Learning from substitutions in a minibinder against a DNA gyrase inhibitor

The target is a DNA gyrase inhibitor from Enterobacterales.

Target sequence: MTVRIEDKSAERVVGVRVVGPYPQTIPQGCQRLMAWQQQHQVPLGKWLVLYWDDPAEVAPERLRADVVFTVADDFVLPTSGSEGFALQTLPAGQYAIYNVRVSDGDFERVWGDFYQRELPASGYQPVEGVSYEHYLNDCEADGYFDLDIYQTVKKG
Starting design, the first baseline: SERLRLWRRQRVLAFEAAALLMFALRGNLSPEVRRELESALEAYRRFIRAMEENGLDFSNPEVQREADELMRAFRRFMRAFYEERQRERNQ

Backbone model:
Amino acid sequence: MTVRIEDKSAERVVGVRVVGPYPQTIPQGCQRLMAWQQQHQVPLGKWLVLYWDDPAEVAPERLRADVVFTVADDFVLPTSGSEGFALQTLPAGQYAIYNVRVSDGDFERVWGDFYQRELPASGYQPVEGVSYEHYLNDCEADGYFDLDIYQTVKKG
Amino acid sequence: SERLRLWRRQRVLAFEAAALLMFALRGNLSPEVRRELESALEAYRRFIRAMEENGLDFSNPEVQREADELMRAFRRFMRAFYEERQRERNQ
């Protein structure tokens, strides 16, 4: 059992908003952000994908996510070549955090385990707010993924 | 909770697709692992085509079948990739 509950401070992030079906738009956003980061040589912080909408309640063409990374407090968006990119705040709040290593590629089990077993067992309830993932390691070098899954919660 | 299950599946597929595209830019995969990567990329393209042909309806049975195929292909690729990286560490 690896779920923990934390009160987290806000974090400053930069990235691109994508709108549309997640399996289509998020990979495109990731490619855009990577190219932009390399072009401007921005120091790379934590790479995150922020999910804002419930797919069951929002039409596919309106689903919102942000593909972002954390930046320093004094970071300023480059004045050219940043069309479509924005600074945002990853909200302060109470989060359930699920840490997992995946070496067999079975991510469906991982998300299922978190939302169906671990989060309910924690005594906390998911609430309206951001959920996101933080990818902790260099999967290309290591051959596996370490990640944290974050969900905004309240005590139930 | 079928609604929540489909939501999770979309997030999983978004992650898997982003990972595949990242790996596709690499030049250090063995031919065996690269074949699995190319198979998974083909599964991704079929999944996207199914979405587009079915009005972006993720709950559509054809879309779900292609999603299953993509997830299976991704697991095959990741197993091959993990094993290759472990062999390299043991040398």
């Amino acid at each position: 059992m690896t779920v923990r509950i934390e009160d987290k401070s806000a974090e400053r992030v930069v990235g691109v908003r994508v709108v549309g079906p997640y399996p289509q738009t998020i990979p495109q956003g990731c490619q855009r952000l990577m190219a932009w980061q390399q072009q401007h040589q921005v120091p790379l912080g934590k790479w995150l994908v922020l999910y804002w909408d419930d797919p069951a309640e929002v039409a596919p063409e309106r689903l919102r996510a942000d593909v972002v990374f954390t930046v320093a407090d004094d970071f300023v968006l480059p004045t050219s070549g940043s069309e479509g990119f924005a600074l945002q705040t990853l909200p302060a709040g109470q989060y359930a955090i699920y840490n997992v290593r995946v070496s067999d590629g079975d991510f469906e089990r991982v998300w299922g385990d978190f939302y169906q077993r671990e989060l309910p067992a924690s005594g906390y309830q998911p609430v309206e707010g951001v959920s996101y993932e933080h990818y902790l390691n260099d999967c290309e070098a290591d051959g596996y993924f370490d990640l944290d899954i974050y969900q905004t919660v309240k005590k139930g | 909770s079928e609604r929540l299950r489909l939501w999770r599946r979309q997030r999983v597929l978004a992650f898997e697709a982003a990972a595949l595209l990242m790996f596709a830019l690499r030049g250090n995969l063995s031919p065996e692992v690269r074949r699995e990567l190319e198979s998974a990329l083909e599964a991704y393209r079929r999944f996207i085509r199914a979405m587009e042909e079915n009005g972006l309806d993720f709950s559509n049975p054809e879309v779900q079948r292609e999603a299953d195929e993509l997830m299976r292909a991704f697991r095959r690729f990741m197993r091959a990739f993990y094993e290759e990286r472990q062999r390299e560490r043991n040398q």

Everything reported here, structures and outcomes alike, is computed rather than measured, and whether any of these designs really binds is unknown.

1. Q: Three substitutions go into the baseline together: R11M and A18F on helix 1, and I48M on helix 2. All three put in larger or more hydrophobic side chains than a designer might expect to need. Does the variant gain or lose?

A: R11M + A18F + I48M is less likely to bind, by the model, so the baseline stays as it is. In the baseline, the binder's Arg11 lies against the target's Tyr51, hydrogen-bonds to its Tyr115 and Ser131, and forms a salt bridge with its Glu133. Met11 touches the target's Tyr22, Tyr51 and Trp111 but has none of those polar links. Phe18 keeps the target's Cys30 and loses its Pro27, while Met48 still rests on its Gln24. A likely reason is that an uncharged side chain leaves Glu133 without a partner, though the three changes are not separated.

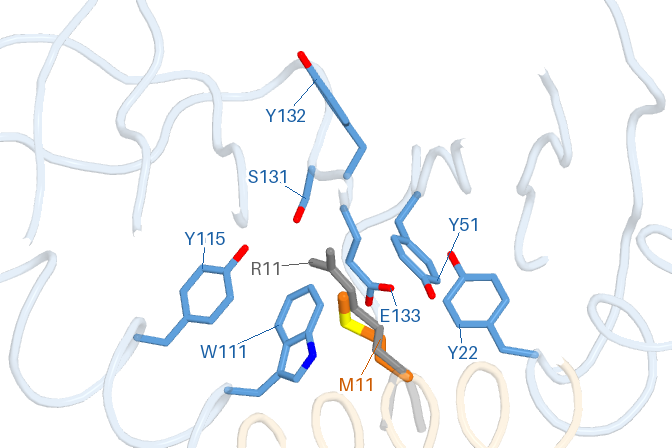
Close-up of R11M, with the old side chain in gray, the new one in orange and target residues, including Tyr51, Trp111, Tyr115 and Glu133, in blue. Dashes in these pictures mark polar contacts in a single prediction; the text follows the consensus of the predictions, so the two can differ.

2. Q: Position 11 changes again, this time as R11L, joined by R79H on helix 3. Leucine is hydrophobic and uncharged; histidine is smaller than arginine and less reliably charged. What happens to the prediction?

A: Predicted affinity falls sharply, and the baseline is kept. Leu11 meets the target's Tyr22, Tyr51 and Trp111, much as methionine does, and again the hydrogen bonds to Tyr115 and Ser131 and the salt bridge with Glu133 are gone. Arg79 only grazes the target's Asp104 to begin with, and His79 makes no lasting contact. The lost charge pairing at position 11 is the more probable cause, since Arg79 has little to lose, but the pair is tested only together.

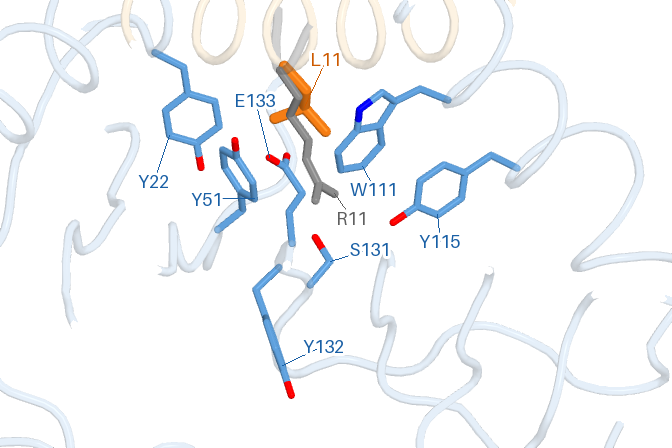
Close-up of R11L, with the target's Tyr22, Tyr51, Trp111, Tyr115 and Glu133 among the residues drawn.

3. Q: Now M51H on helix 2 is combined with F81R on helix 3. Each replaces a hydrophobic side chain with a polar or charged one. Does the interface tolerate that?

A: The calculation sees almost no difference, and the baseline does not change. His51 keeps Met51's place against the target's Pro21 and adds a hydrogen bond to its Gln24. Phe81 lies against the target's Glu140 and Gly143; Arg81 gives up that packing and hydrogen-bonds to the backbone of Glu140. The binder's Arg85, which makes that same kind of bond to Glu140 in the baseline, now makes it to the backbone of the target's Ala141. Perhaps the new polar contacts offset the lost packing.

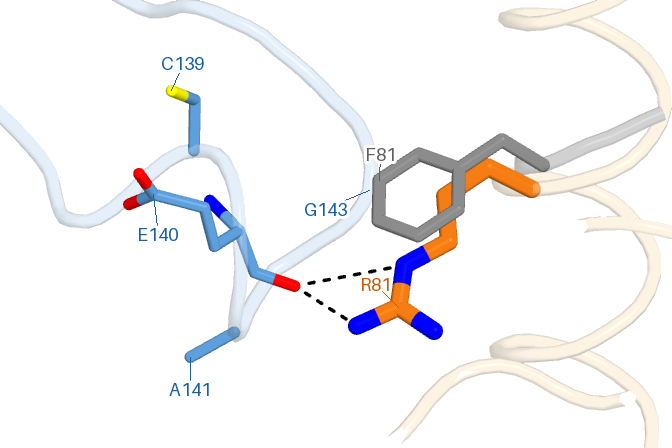
Close-up of F81R, with the target's Cys139, Glu140, Ala141 and Gly143.

4. Q: Q10R on helix 1 is paired with F74Y on helix 3. The first adds a positive charge and length; the second adds only a hydroxyl group to an aromatic ring. Is this a mild variant or a drastic one?

A: Q10R + F74Y is strongly disfavored by the calculation, and the baseline stands. There, Gln10 sits against the target's Tyr22 and Pro23, and Phe74 against its Gly105 and Phe107. For the variant, the model does not settle on a dependable placement of the binder, so no new contacts can be read. The contacts therefore cannot say which substitution does the damage, or how.

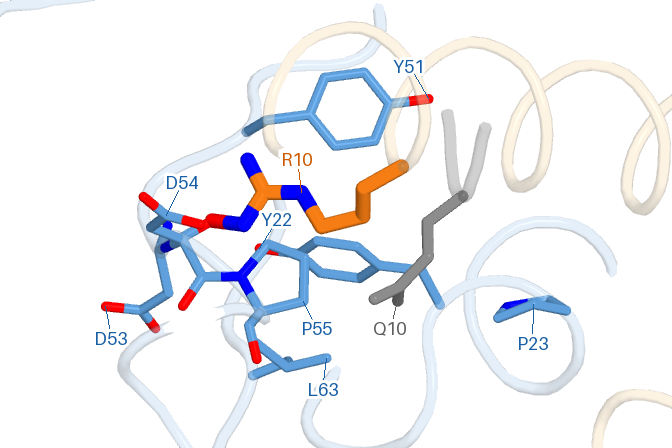
Close-up of Q10R, with the target's Tyr22, Pro23, Tyr51, Asp53, Asp54, Pro55 and Leu63.

5. Q: A third replacement at position 11, R11F, arrives with E52Q on helix 2 and Y82F on helix 3. Can a large aromatic ring do what arginine does?

A: This variant is expected to be a weaker binder, and the baseline remains in place. Phe11 reaches the target's Tyr22, Tyr51, Pro55 and Trp111, which is plenty of contact, yet the links to Tyr115, Ser131 and Glu133 disappear. Gln52 merely brushes the target's Gln24, where Glu52 had a hydrogen bond. Phe82 keeps Tyr82's neighbors, Ser103, Gly143 and Tyr144, and adds Cys139 and Phe145. As with methionine and leucine, the missing positive charge opposite Glu133 is a plausible cause, though not an isolated one.

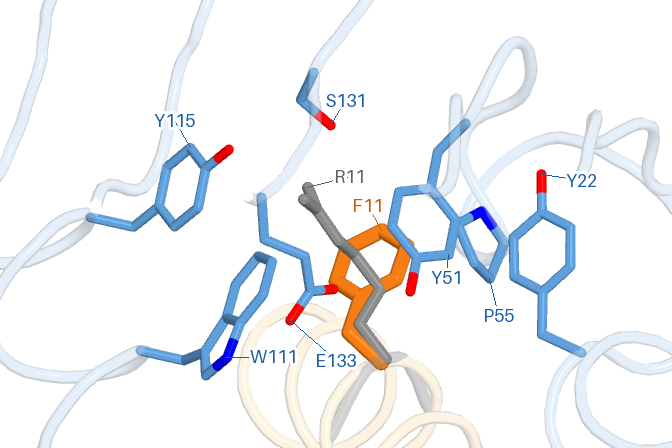
Close-up of R11F, with the target's Tyr22, Tyr51, Pro55, Trp111, Tyr115, Ser131 and Glu133.

6. Q: A14R and L21Y on helix 1 join Q86R on helix 3. The smallest of the three original side chains, alanine, becomes one of the longest. How does the variant fare?

A: Predicted affinity drops by a wide margin, so the baseline is unchanged. In it, Ala14 nestles against the target's Tyr22 and Ile26, Leu21 touches its Gln31, and Gln86 just grazes its Asp142. The variant has no trustworthy predicted placement, which leaves nothing to compare contact by contact. Arginine's size and charge may suit the place held by Ala14 poorly, but the other two substitutions could contribute as well.

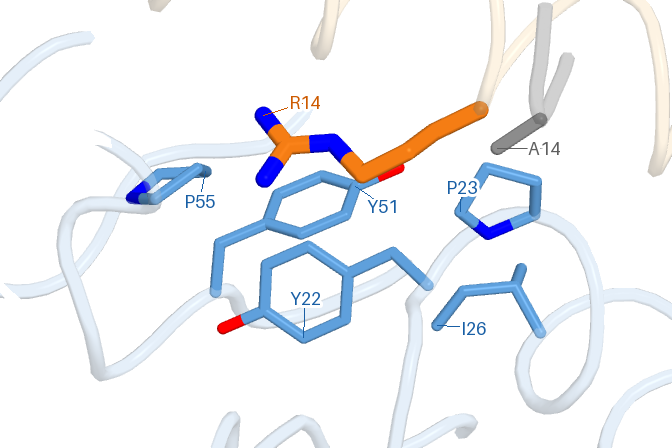
Close-up of A14R, with the target's Tyr22, Pro23, Ile26, Tyr51 and Pro55.

7. Q: E16H on helix 1 goes with M78Y on helix 3. One removes a negative charge, the other swaps a flexible hydrophobic side chain for an aromatic one with a hydroxyl. Do they help?

A: The model makes this variant less likely to bind, and the baseline is retained. That is surprising from the contacts alone. Glu16 only skims the target's Gly105 and Phe107, whereas His16 rests properly on Phe107. Met78 touches Gly105 and Phe145; Tyr78 keeps both, adds Ser103 and Asp104, and hydrogen-bonds to the backbone of Val102 and Gly143. More contacts, then, but a poorer prediction, and nothing listed here explains it.

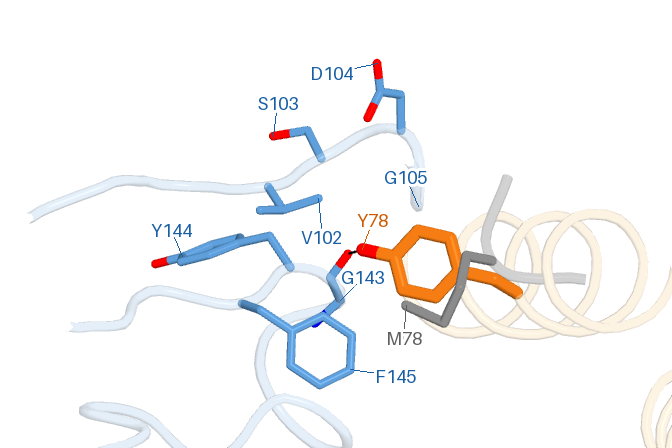
Close-up of M78Y, with the target's Val102, Ser103, Asp104, Gly105, Gly143, Tyr144 and Phe145.

8. Q: Position 10 returns as Q10I, together with R26N, also on helix 1. A polar side chain becomes hydrophobic, and a charged one becomes neutral. Which way does the balance tip?

A: Neither way: predicted binding is about level, and the baseline carries on. Ile10 holds on to the target's Tyr22 and Pro23 and adds its Pro55, a reasonable match for a hydrophobic side chain. Arg26 has a salt bridge with the target's Glu140, and Asn26 barely reaches that residue. Nearby, the binder's Trp7 trades the target's Tyr115 for its Tyr51. The pair together costs little, so the Arg26 salt bridge does not look essential.

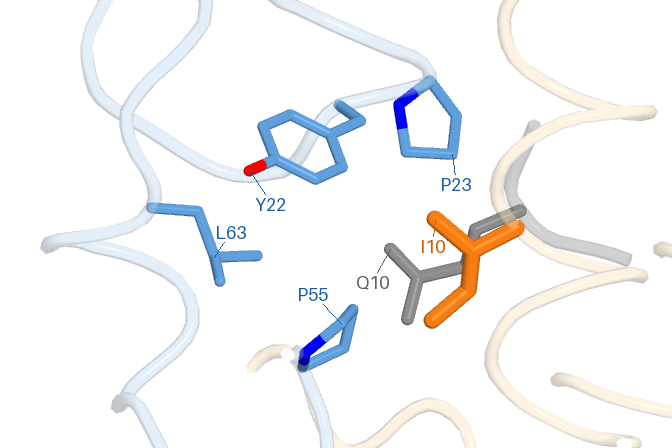
Close-up of Q10I, with the target's Tyr22, Pro23, Pro55 and Leu63.

9. Q: F15V on helix 1 is combined with Y82H on helix 3. Both replace a big aromatic side chain, one with a small hydrophobic group and the other with a polar ring. Is that a loss of useful surface?

A: F15V + Y82H is favored by the calculation, and it becomes the new baseline. Val15 keeps the target's Phe107 and Tyr135 but lets go of its Phe145. His82 stays on Ser103, gives up packing on Gly143 and Tyr144, and gains a hydrogen bond to the backbone of Gly143. Elsewhere, the binder's Trp7 now meets the target's Tyr22 and Leu63, and Arg11 also lies on its Trp111. The smaller valine may let the helices settle better, but the credit belongs to the pair.

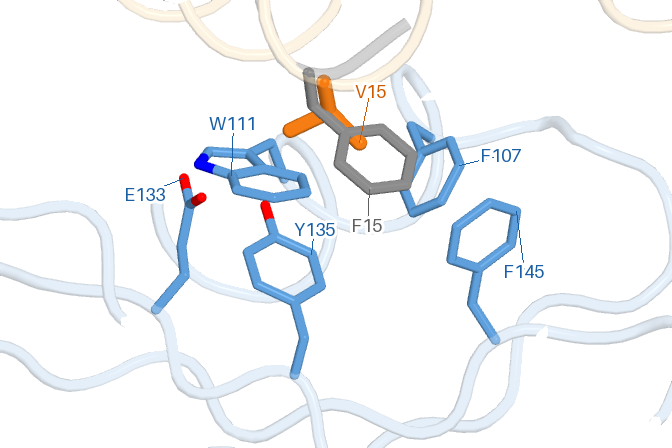
Close-up of F15V, with the target's Phe107, Trp111, Glu133, Tyr135 and Phe145.

10. Q: Starting from the new baseline, V12I, L13Q and L21I all fall on helix 1. Two are near-neutral exchanges of hydrophobic side chains; the third makes one polar. What should we expect?

A: The variant is predicted to bind less well, and the baseline holds. The direct contacts hardly move: Ile12 keeps the target's Phe107, Glu108 and Trp111, Gln13 still touches its Pro23, and Ile21 sits on its Gln31. Some contacts fade elsewhere, with the binder's Leu4 leaving the target's Pro55 and Trp7 leaving its Leu63. Polar glutamine is a less natural partner for proline than leucine, which may matter, but these contacts give no firm explanation.

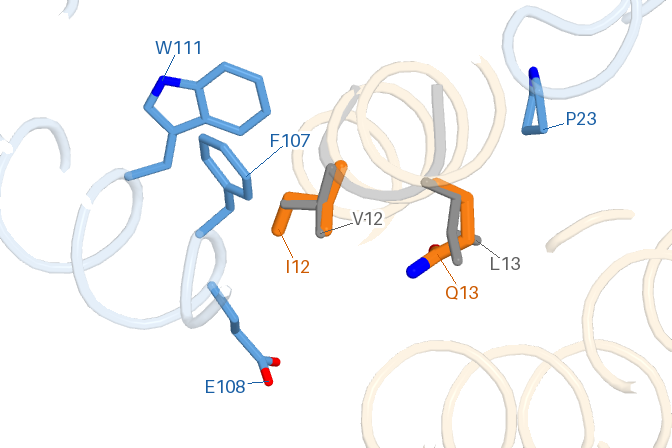
Close-up of V12I and L13Q, with the target's Pro23, Phe107, Glu108 and Trp111.

11. Q: E16D on helix 1 shortens an acidic side chain, and R75V on helix 3 removes a positive charge. Does the loss of that charge show?

A: Hardly: the variant is rated on a par with the baseline, which stays. Asp16 grazes the target's Gly105 and Phe107 just as Glu16 does. Arg75 lies against Gly105 and Asp106, and Val75 keeps only Asp106. The binder's Met78 and Arg79 both pick up the target's Asp104, while Val12 loses its Trp111. Since Arg75 has no salt bridge in this baseline, its charge may have had little to give.

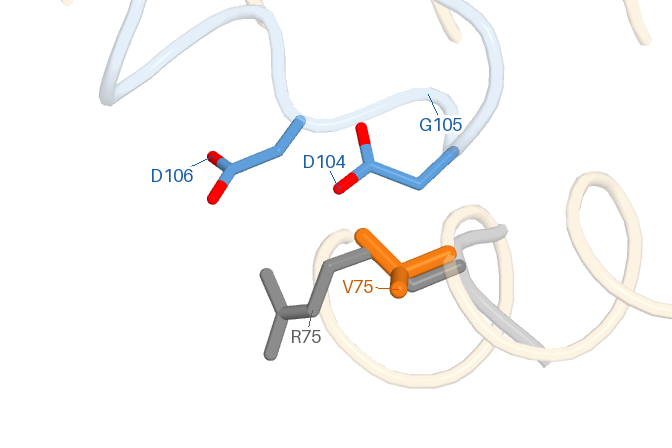
Close-up of R75V, with the target's Asp104, Gly105 and Asp106.

12. Q: Position 75 changes once more, now as R75Y, alongside A17Q on helix 1. An aromatic side chain goes in at one place and a longer, polar one at the other. Is the result as quiet as before?

A: No, predicted affinity falls heavily, and the baseline is kept. Tyr75 retains both of arginine's neighbors, the target's Gly105 and Asp106. Ala17 rests on the target's Pro27, but Gln17 loses it and only brushes Pro23. The whole binder also shifts, and its Arg8 comes away from the target's Trp111 and Tyr115. The bulkier, polar Gln17 is the likelier source of the trouble, although the two substitutions are not tested apart.

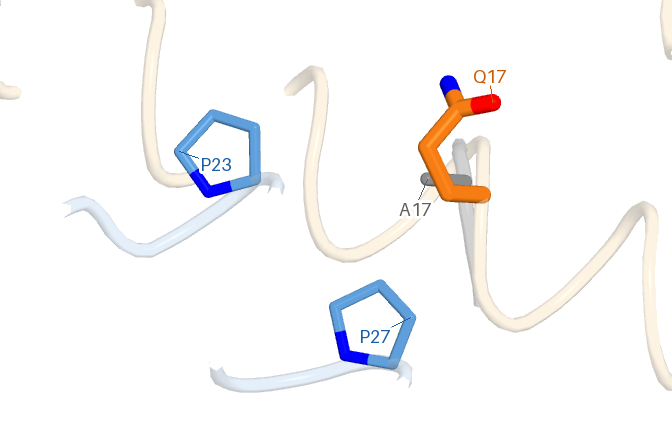
Close-up of A17Q, with the target's Pro23 and Pro27.

13. Q: A18T on helix 1, E52Q on helix 2 and M78Q on helix 3 each bring in a neutral, polar side chain. Three at once: too many?

A: Not by this prediction, which puts the variant roughly equal to the baseline; no change is carried forward. Thr18 exchanges the target's Pro27 for its Cys30. Gln52 brushes Gln24 exactly as Glu52 does. Gln78 keeps Met78's contacts with Gly105 and Phe145, adds Asp104, and hydrogen-bonds to the backbone of Gly143. That new bond may make up for the less hydrophobic side chain.

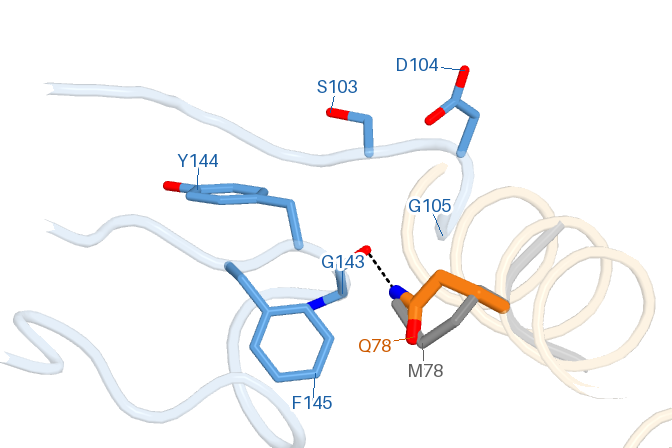
Close-up of M78Q, with the target's Ser103, Asp104, Gly105, Gly143, Tyr144 and Phe145.

14. Q: R26S on helix 1 and R79Q on helix 3 together take two positive charges off the binder. Does it suffer?

A: There is no real change in predicted binding, and the baseline stays. Here Arg26 forms salt bridges with the target's Asp138 and Glu140; Ser26 is left with a hydrogen bond to Glu140. Gln79 skims Asp104 as lightly as Arg79 does. The binder's Arg85 also loses a salt bridge with Glu140. So many lost charge pairs might be expected to hurt, and the contacts do not show why they don't.

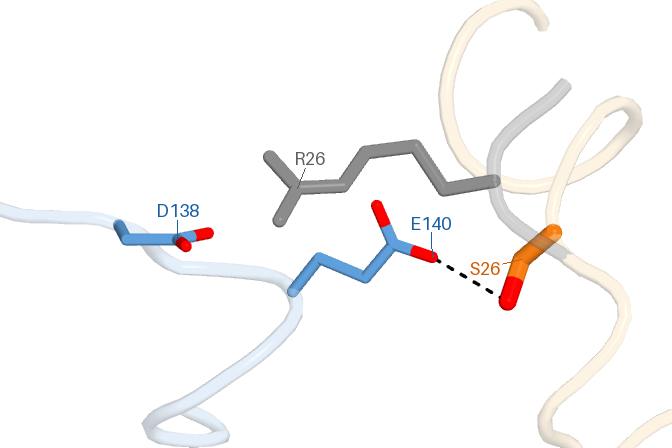
Close-up of R26S, with the target's Asp138 and Glu140.

15. Q: R26H on helix 1, L56I in the loop after helix 2, and F74R on helix 3 come next. Which of them would you watch most closely?

A: The variant is expected to be a far weaker binder, and the baseline is untouched. His26 barely meets the target's Met34 and Glu140, but the asparagine and serine variants suggest that this position is forgiving. Ile56 sits on the target's Pro21, slightly firmer than Leu56. Phe74 packs against Gly105 and Phe107; Arg74 loses Phe107 and hydrogen-bonds to the backbone of Gly105. Putting a charge where an aromatic ring met Phe107 is the most plausible cause.

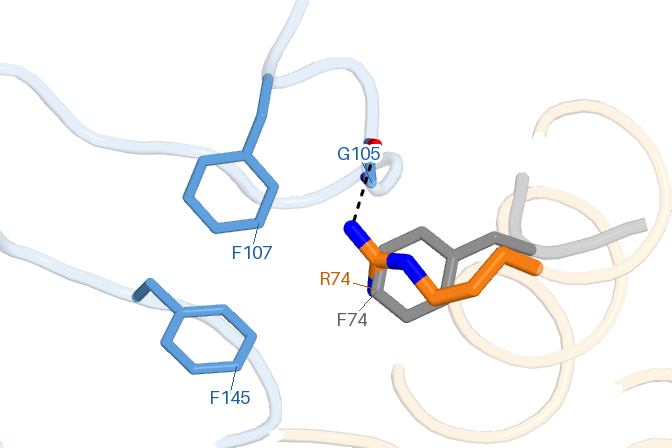
Close-up of F74R, with the target's Gly105, Phe107 and Phe145.

16. Q: Q10N on helix 1 joins F74L and M78D on helix 3. Asparagine is a shorter glutamine, leucine is hydrophobic but not aromatic, and aspartate brings a negative charge. What is the verdict?

A: This variant is strongly disfavored by the calculation, and the baseline continues. In that baseline Gln10 hydrogen-bonds to the backbone of the target's Tyr22, Phe74 covers Gly105 and Phe107, and Met78 touches Gly105 and Phe145. The variant gets no reliable predicted placement, so its contacts are unknown. A negative charge near the target's own Asp104 and Asp106 could be unwelcome, but any of the three may be responsible.

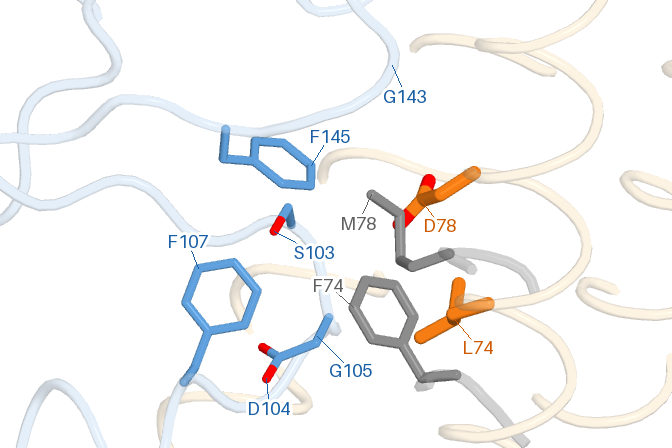
Close-up of M78D and F74L, with the target's Ser103, Asp104, Gly105, Phe107, Gly143 and Phe145.

17. Q: M22Y, F23L and L25K cluster near the end of helix 1. One adds an aromatic ring with a hydroxyl, one trades an aromatic for a smaller hydrophobic group, and one adds a positive charge. Better or worse?

A: Predicted affinity rises, and this variant becomes the baseline. Met22 has no lasting contact with the target, whereas Tyr22 of the binder packs against the target's Met34, Asp138, Cys139 and Glu140 and hydrogen-bonds to Asp138. Leu23 keeps Phe23's contacts with Cys139 and Glu140, and Lys25 just brushes Gln31. The binder's Arg26 loses its salt bridge with Asp138, while its Arg89 gains one with Asp142. The new tyrosine contacts probably contribute most, though the three come as a set.

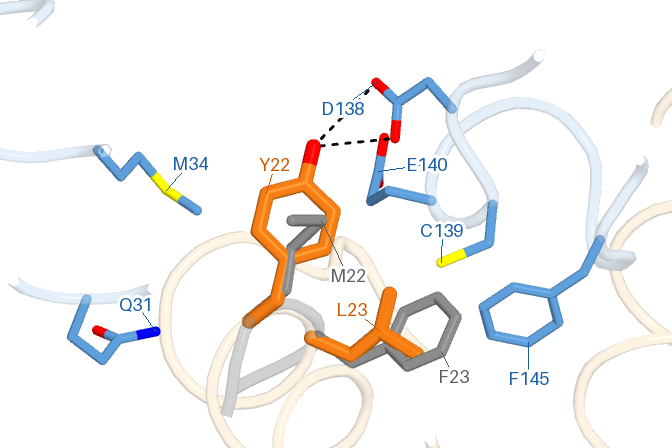
Close-up of M22Y and F23L, with the target's Gln31, Met34, Asp138, Cys139, Glu140 and Phe145.

The overall best by prediction is this last variant, which carries F15V + M22Y + F23L + L25K + Y82H relative to the starting design.

Final design: SERLRLWRRQRVLAVEAAALLYLAKRGNLSPEVRRELESALEAYRRFIRAMEENGLDFSNPEVQREADELMRAFRRFMRAFHEERQRERNQ

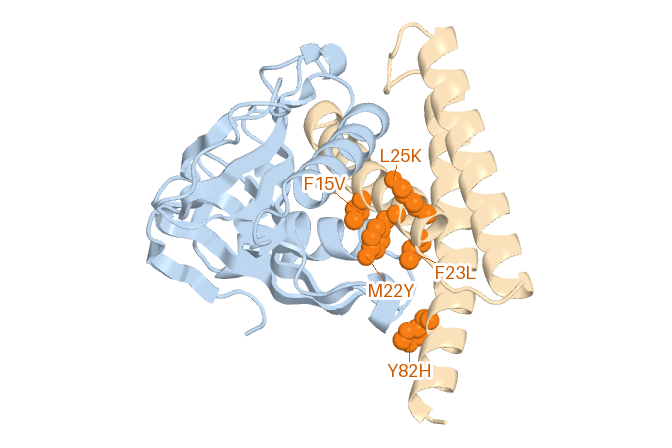
The whole final complex, with the target in pale blue, the binder in pale orange, and the side chains that differ from the start as orange spheres.

What does this target want from a binder? The predictions favor a positively charged arginine at position 11, facing the target's Glu133, Tyr115 and Ser131; methionine, leucine and phenylalanine all come with losses, always in company. They also favor keeping phenylalanine at position 74, against Gly105 and Phe107, since the tyrosine, arginine and leucine variants all fall far behind, though never alone. Along helix 1, small side chains suit positions 14 and 17, near the target's Tyr22, Ile26 and Pro27, and valine does well at 15, alongside histidine at 82. Position 10 accepts glutamine or isoleucine beside Tyr22 and Pro23; its arginine and asparagine variants do badly, in mixed company. Near the target's Asp138 and Glu140, a tyrosine at 22 looks useful. Positions 26, 75 and 78 are more forgiving: neutral replacements for arginine at 26, valine at 75 and glutamine at 78 cost little. The things to avoid, as far as these predictions go, are giving up the charge at 11, altering the aromatic ring at 74, and crowding the alanines of helix 1 with long polar side chains. Counting contacts is not enough, as the tyrosine variant at 78 shows.